Side-chain substitutions in a nanobody against a cyclophilin-like protein

The target was a cyclophilin TM1367-like domain-containing protein from Chloroflexota.

Target sequence: MGETKVRFTIDQVTLEGDMNSTELAQHVLKLLPINSNIQTWGDELYFPITSCGETTDISVETVNKGDIAYWPPGNSVCLFWGPTPISEEGEIRPASPVTVIGKVEGDATMLSNVKNGKSITVDLIRDY

Starting nanobody, numbered sequentially rather than by an antibody scheme: QVQLQESGGGLVQAGGSLRLSCAASGSTSRIKLMGWYRQAPGKEREFVAAISRGGGAIYADSVKGRFTISRDNAKNTVYLQMNSLKPEDTAVYYCAVRLRGSGGKLYWGQGTQVTVSS

The two are predicted to dock like this:
């Protein structure tokens, strides 16, 4: 299999994600399993990770629903399911540029009821 | 058009505190986000903190727990309370705002120097 899948678990909400080939995605995969705590900011959650090195990955100023991204100022992985407080109509805009490192499978709006401060786990999923 | 005037920078000993202010004038009713960035010599400008019109704040990891951003909507002023300052906080601090309908464009102040001596 050429894809790498992870599982996000926050309370009873479980979502799978496909991690892409960016250097940042690969660094995050090396940190698994991750246990952290989320913060929310509009229809975004983010959680700090222990470290990421420098990369040549490209940053973007807007993302799409379901994107998994890395936000350097917070040393955090982000999941987006809708607009942030600074998004214009029709866009999803992080506080500052991020690198897209993957995509949530299925309906990311399942995250709409998660609460600030809840724990999150991220686990590697193996395909057979 | 929005104009930004920063104040409050200066020299402070490690462990000390400073409070930065940034007053906005002009088309201030359109302001969605007010925030602070900083740039140390030889480094890229980096995000420090931002606060939305509704009061939701977000912080860079390096300053969380030490810096507090707040805003006075009546005065169109954003503040950055910087406590437990470290030499690595030395930088030019820039006020920045985003306006409704500007396509994500940031409007910048001229910057104020903060120097933290060891």
């Amino acid at each position: 299999m050429g894809e790498t899948k992870v599982r996000f678990t926050i309370d009873q909400v479980t979502l799978e994600g496909d991690m892409n080939s960016t250097e940042l995605a690969q660094h995050v995969l090396k940190l698994l399993p991750i246990n952290s705590n989320i913060q929310t900011w509009g229809d975004e959650l983010y959680f700090p990770i222990t470290s990421c090195g420098e990369t040549t990955d490209i940053s973007v100023e807007t993302v799409n629903k379901g994107d998994i991204a890395y936000w350097p100022p917070g040393n955090s992985v982000c999941l987006f399911w809708g607009p942030t407080p600074i998004s214009e109509e029709g866009e999803i805009r992080p506080a500052s540029p991020v690198t897209v490192i993957g995509k949530v499978e299925g309906d990311a709006t399942m995250l709409s009821n998660v609460k600030n401060g809840k724990s999150i786990t991220v686990d590697l999923i193996r395909d057979y | 058009q929005v104009q930004l005037q920063e104040s409050g920078g200066g020299l402070v000993q490690a462990g000390g505190s400073l409070r930065l202010s940034c007053a906005a004038s002009g088309s201030t009713s359109r302001i969605k986000l007010m925030g602070w960035y900083r740039q140390a010599p030889g480094k890229e400008r980096e995000f420090v903190a931002a606060i939305s019109r509704g009061g939701g704040a977000i912080y860079a990891d390096s300053v969380k727990g030490r810096f507090t951003i707040s805003r006075d909507n009546a005065k169109n002023t954003v503040y950055l309370q910087m406590n437990s300052l470290k030499p690595e906080d030395t930088a030019v601090y820039y006020c920045a705002v985003r306006l409704r309908g500007s396509g994500g464009k940031l409007y910048w102040g001229q910057g104020t120097q903060v120097t933290v001596s060891s």

Every structure and outcome below came from a prediction model, and no binding was measured.

1. The first mutant, G54R in the nanobody's CDR2, left computed binding about where it had been. Gly54 had no stable contact with the target, and the much longer arginine found none either. A positive charge usually needs a partner to be useful, and this one apparently had nothing within reach. The starting design remained the parent sequence, the best design so far and the basis of the next mutant.

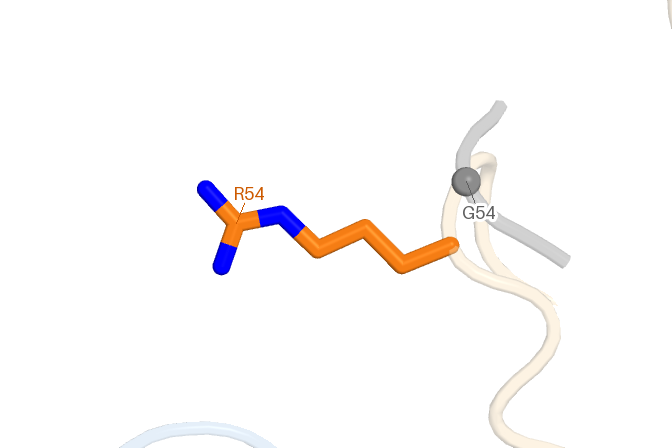
G54R is shown with no target residue near enough to draw; in the close-ups, the old side chain is gray, the new one orange and target residues blue. The close-ups each come from a single predicted structure, whose polar contacts are dashed; the text counts only contacts that most of the models share.

2. G104R, in CDR3, ranked worse than the parent sequence. Gly104 had only grazed the target's Arg93, and with arginine in its place the model could not position the nanobody reliably. Repulsion between the arginines was one possible cause, and the loss of glycine's backbone freedom another. The substitution was dropped.

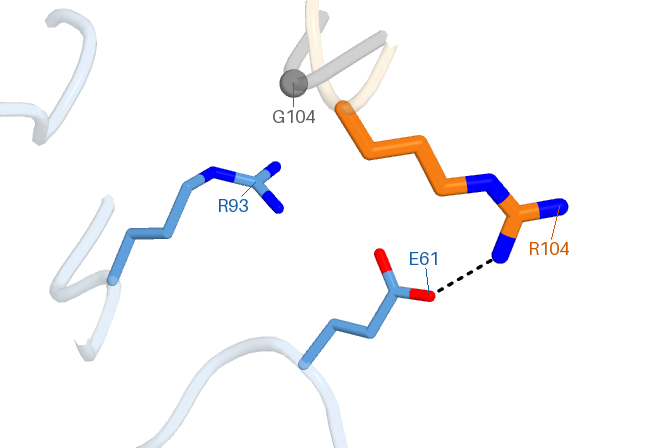
G104R is shown with target residues Glu61 and Arg93.

3. Next door in CDR3, G103S made no appreciable difference to the ranking. Gly103 had brushed the target's Glu88 and Arg93, whereas serine brushed only Arg93. Elsewhere, the nanobody's Lys32 gained a salt bridge to Glu88, with no evident net benefit. A small polar side chain seemed to be tolerated at this edge of the interface, and the parent sequence stayed as it was.

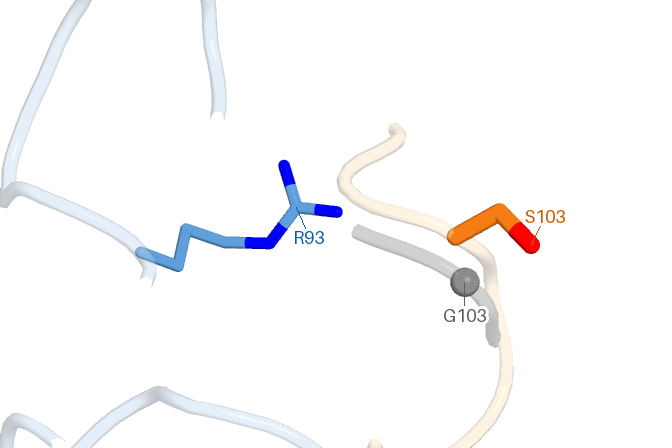
G103S is shown with the target's Arg93.

4. S52A, in CDR2, was predicted to improve binding. Ser52 had made only slight contact with Pro85, in a target loop, but alanine packed against it. The nanobody's Gly56 also gained a backbone hydrogen bond to the target's Trp41. A proline ring offers a serine hydroxyl no hydrogen-bonding partner, so a plain methyl group probably suited it better and let CDR2 settle closer. This mutant became the parent sequence.

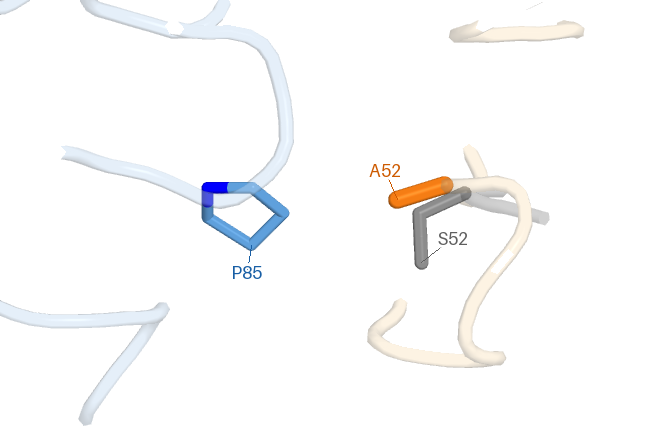
S52A is shown with the target's Pro85.

5. With I58F, also in CDR2, computed binding went down sharply. Ile58 had been nestled against the target's Trp41, Tyr46 and Trp71, all on strands, and against Ala95 in a loop. The phenylalanine mutant had no dependable binding orientation. Although an aromatic ring might seem a natural partner for an aromatic patch, it was probably too broad and rigid for the available space. Isoleucine was retained.

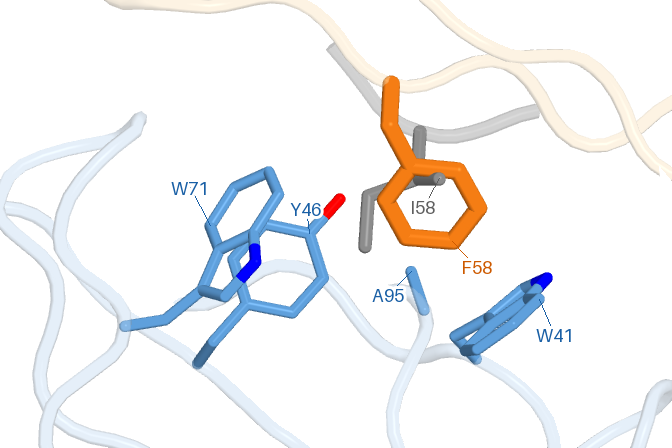
I58F is shown with target residues Trp41, Tyr46, Trp71 and Ala95.

6. The CDR1 mutant K32L ranked far better. Lys32 had rested against the target's Ile86 and hydrogen-bonded to the backbone of Ser87. Leucine kept only the Ile86 contact, and the nanobody shifted on the target. Its Leu33 now packed against Trp41 and Ala95, and the backbone of its Tyr59 gained a hydrogen bond to Gln39. In exchange, Ile58 left the target's Ala95, while framework residues Ala60 and Asp61 lost their packing and backbone hydrogen bond, respectively, with the target's Pro73. Leucine likely matched the nonpolar Ile86 without the cost of partly burying a charge, though the gain may have owed as much to the new seating. The parent sequence now carried K32L+S52A.

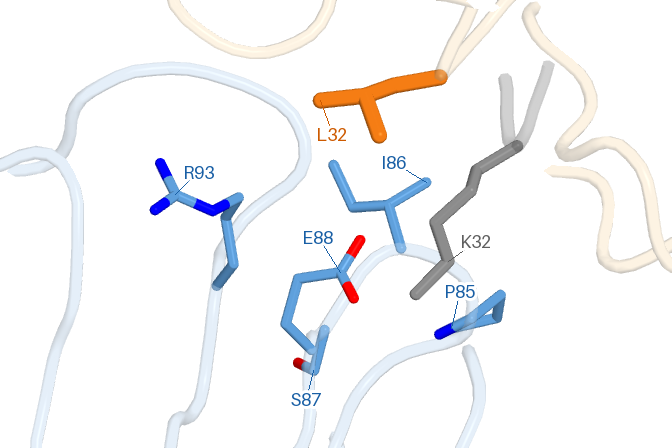
K32L is shown with target residues Pro85, Ile86, Ser87, Glu88 and Arg93.

7. Y59D, in CDR2, was predicted to impair binding. The backbone of Tyr59 had formed hydrogen bonds with the target's Gln39 and Tyr46, and with aspartate these faded to marginal contacts. The nanobody's Lys64 gained a hydrogen bond to Gln39, which did not make up the difference. A side chain can influence bonds made by its backbone, and the tyrosine may have held this segment in a suitable shape. The mutant was set aside.

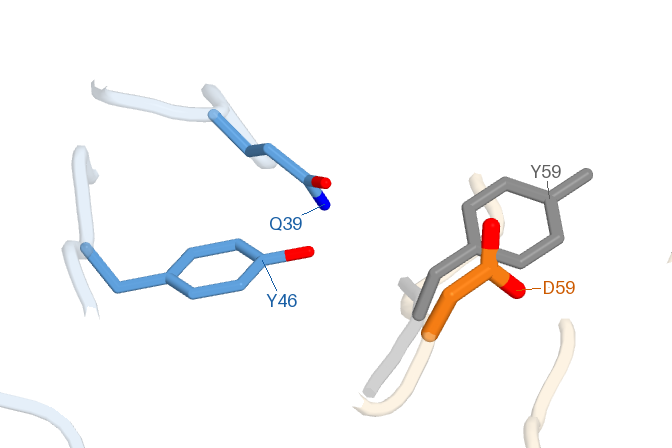
Y59D is shown with target residues Gln39 and Tyr46.

8. Y59S also ranked worse. Serine preserved the backbone hydrogen bond to the target's Tyr46 but lost the one to Gln39. Since a neutral replacement and an acidic one both did harm, charge alone was an unlikely explanation. Both removed the large ring, consistent with tyrosine supporting the local backbone. Tyr59 stayed in the parent sequence.

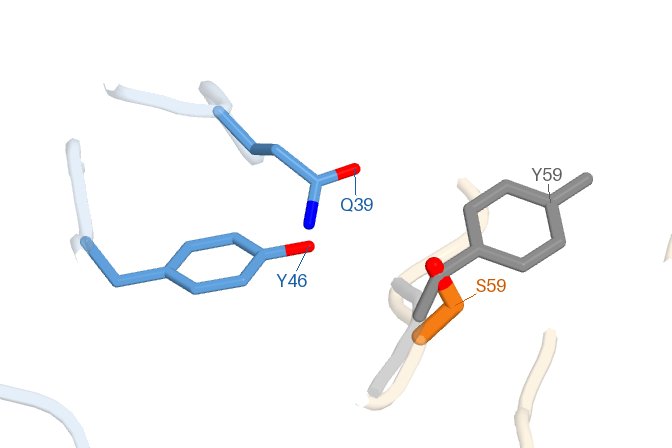
Y59S is shown with target residues Gln39 and Tyr46.

9. Back in CDR1, L32W brought a large fall in computed binding. Leucine had packed only against the target's Ile86, whereas tryptophan spread over Ile86, Ser87 and Glu88 and hydrogen-bonded to the backbone of Pro85. These richer contacts did not explain the result. The bulky indole may have been awkward to accommodate against this loop, and touching more of the target was evidently no guarantee of a better rank. Leucine was kept.

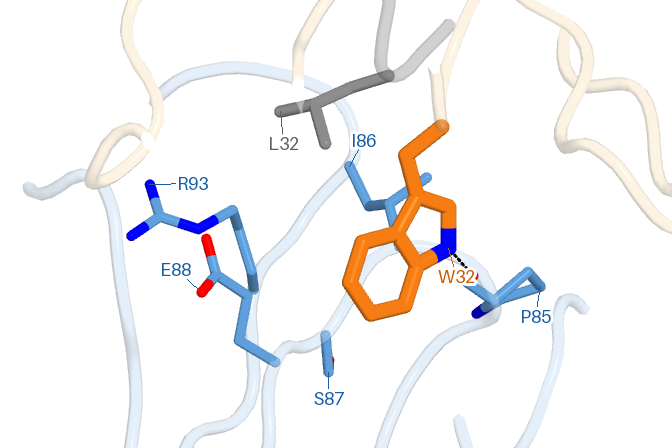
L32W is shown with target residues Pro85, Ile86, Ser87, Glu88 and Arg93.

10. The CDR3 mutant R100S ranked far worse. Arginine and serine each made only glancing contact with the target's Glu88, but the nanobody changed position. Its Leu33 lost contact with Ala95, and its Tyr59 lost the backbone hydrogen bonds to Gln39 and Tyr46. New packing of the nanobody's Leu32, Ile58 and Ala60 against the target's Glu88, Ala95 and Pro73, respectively, did not compensate. Opposite charges attract even without close contact, so Arg100 may have helped orient the nanobody through its pull on Glu88. The arginine was retained.

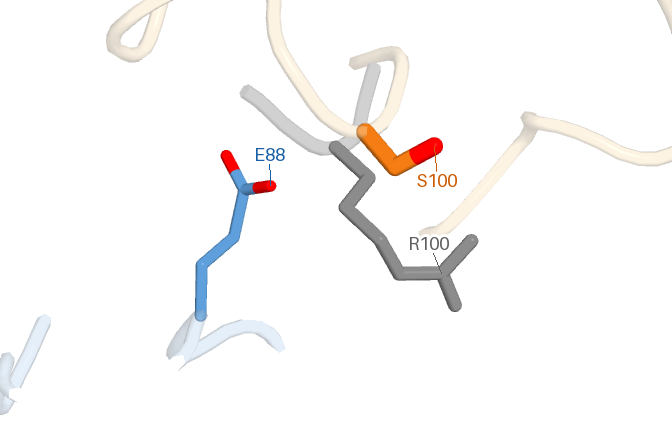
R100S is shown with the target's Glu88, with the old binder laid onto the new pose.

11. A57Y, in CDR2, was predicted to impair binding severely. Ala57 had lightly touched the target's Thr40, Trp41 and Tyr46, and tyrosine managed only faint contact with the last two. Its neighbors suffered more: Ala52 came away from the target's Pro85, and Gly56 and Tyr59 lost their backbone hydrogen bonds to Trp41 and Tyr46, respectively. The small alanine had probably allowed CDR2 to lie close to the target's strands, which the large ring prevented. The parent sequence was unchanged.

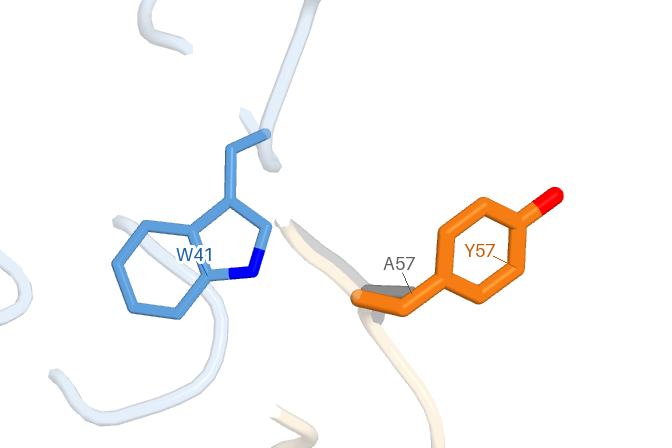
A57Y is shown with the target's Trp41.

12. Computed binding dropped steeply with I58W. In the parent sequence, this CDR2 isoleucine sat against the target's Trp41, Tyr46 and Trp71. Tryptophan, like phenylalanine before it, left the model unable to settle on a placement. The repeated result strengthened the inference that the patch had no room for an aromatic ring, and the substitution was discarded.

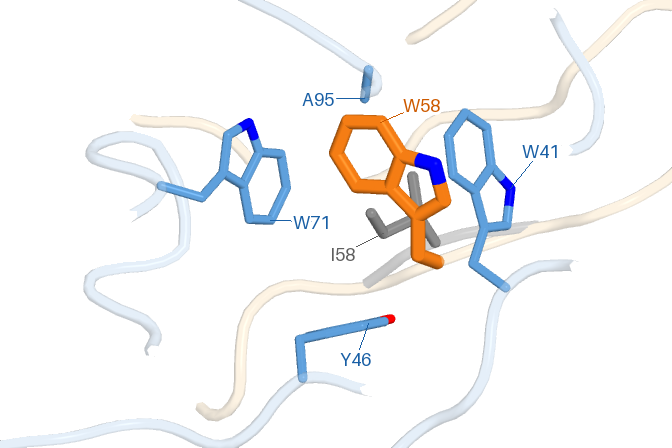
I58W is shown with target residues Trp41, Tyr46, Trp71 and Ala95, with the mutant laid onto the earlier design's pose.

13. At the same position, I58L ranked better. Leucine packed against the same target residues as isoleucine, Trp41, Tyr46 and Trp71, so the identity of the partners could not account for the gain. The two side chains are isomers, and leucine, which branches farther from the backbone, may simply have fitted between the rings more comfortably. The parent sequence became K32L+S52A+I58L.

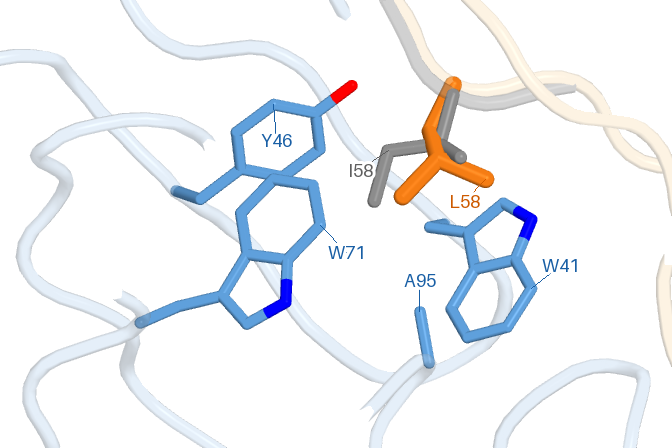
I58L is shown with target residues Trp41, Tyr46, Trp71 and Ala95.

14. G103S, tried again on this newer parent sequence, had essentially no effect on computed binding. Here Gly103 of CDR3 just reached the target's Glu61, and serine formed a hydrogen bond with that residue. The nanobody's Leu33 also gained packing against the target's Ile86. A hydrogen bond at the edge of an interface often does little more than replace one with water, which may explain the neutral outcome. The substitution was not carried forward.

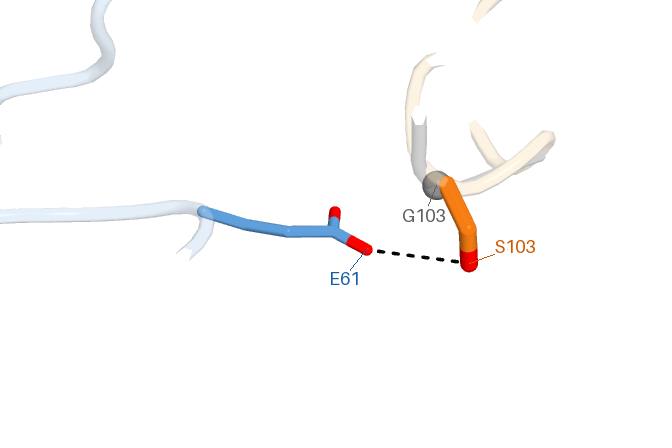
G103S is shown with the target's Glu61.

15. A52T, in CDR2, ranked far worse. Threonine kept alanine's contact with the target's Pro85 and added one with Trp41, but the nanobody moved. Its Gly56 lost the backbone hydrogen bond to Trp41, and its Leu33 traded Trp41 and Ala95 for Ile86. Framework residues Ala60 and Asp61 regained their contacts with the target's Pro73, so the arrangement partly resembled the starting one. Threonine's branch and returning hydroxyl were probably too much for a tight, nonpolar spot. Alanine was retained.

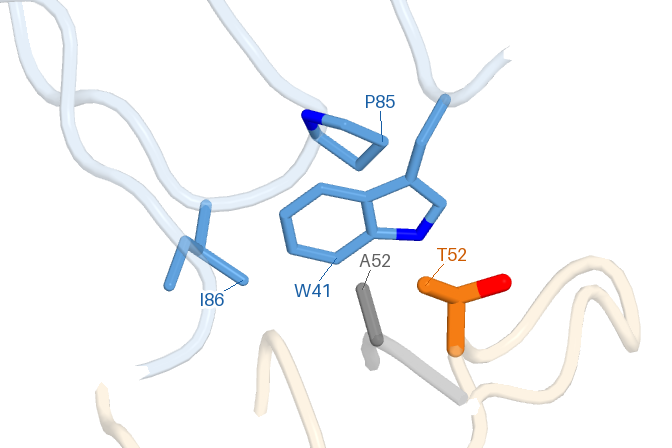
A52T is shown with target residues Trp41, Pro85 and Ile86.

16. A52R was likewise predicted to impair binding greatly. Where alanine had fitted against the target's Pro85, arginine yielded no trustworthy arrangement of the complex. Serine, threonine and arginine are all larger and more polar than alanine, and all fared worse, suggesting that this CDR2 position had room for little beyond a methyl group. The parent sequence kept Ala52.

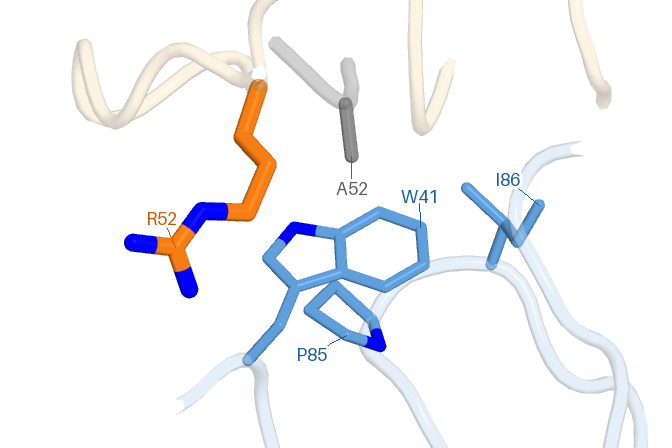
A52R is shown with target residues Trp41, Pro85 and Ile86.

The best design overall was K32L+S52A+I58L, which ranked far better than the starting nanobody and had a confidently predicted interface.

Final sequence: QVQLQESGGGLVQAGGSLRLSCAASGSTSRILLMGWYRQAPGKEREFVAAIARGGGALYADSVKGRFTISRDNAKNTVYLQMNSLKPEDTAVYYCAVRLRGSGGKLYWGQGTQVTVSS

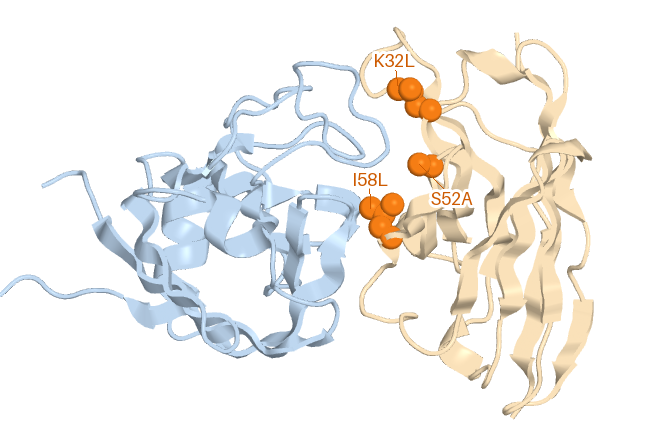
The final complex is shown with the target in pale blue, the nanobody in pale orange and the side chains that differ from the start as orange spheres.

Against this target, the predictions favored compact aliphatic side chains at the center of the interface. The preferred nanobody residues were leucine at position 32 against the target's Ile86, alanine at 52 against Pro85, and leucine at 58 against Trp41, Tyr46 and Trp71. The nanobody's Leu33, on Trp41 and Ala95, and framework Phe47, on Trp71 and Pro73, completed this nonpolar surface, although neither was varied.

The predictions also favored a CDR2 backbone lying close to the target's strands, with Gly56 hydrogen-bonded to Trp41 and Tyr59 to Gln39 and Tyr46. Keeping alanine at 57 and tyrosine at 59 appeared to support that arrangement. In CDR3, they favored keeping Arg100, which formed a salt bridge with the target's Glu88 in the final model. The nanobody's Arg98, also never varied, hydrogen-bonded to the backbone of the target's Pro94 and Ala95, despite lying near the like-charged Arg93.

The changes to avoid, according to the predictions, were aromatic rings at nanobody positions 32, 57 and 58, larger or polar residues at 52, small polar replacements for Tyr59 or Arg100, and arginine at 104. Arginine at 54 and serine at 103 made little difference. Overall, a close fit of modest side chains was favored over added bulk or additional contacts.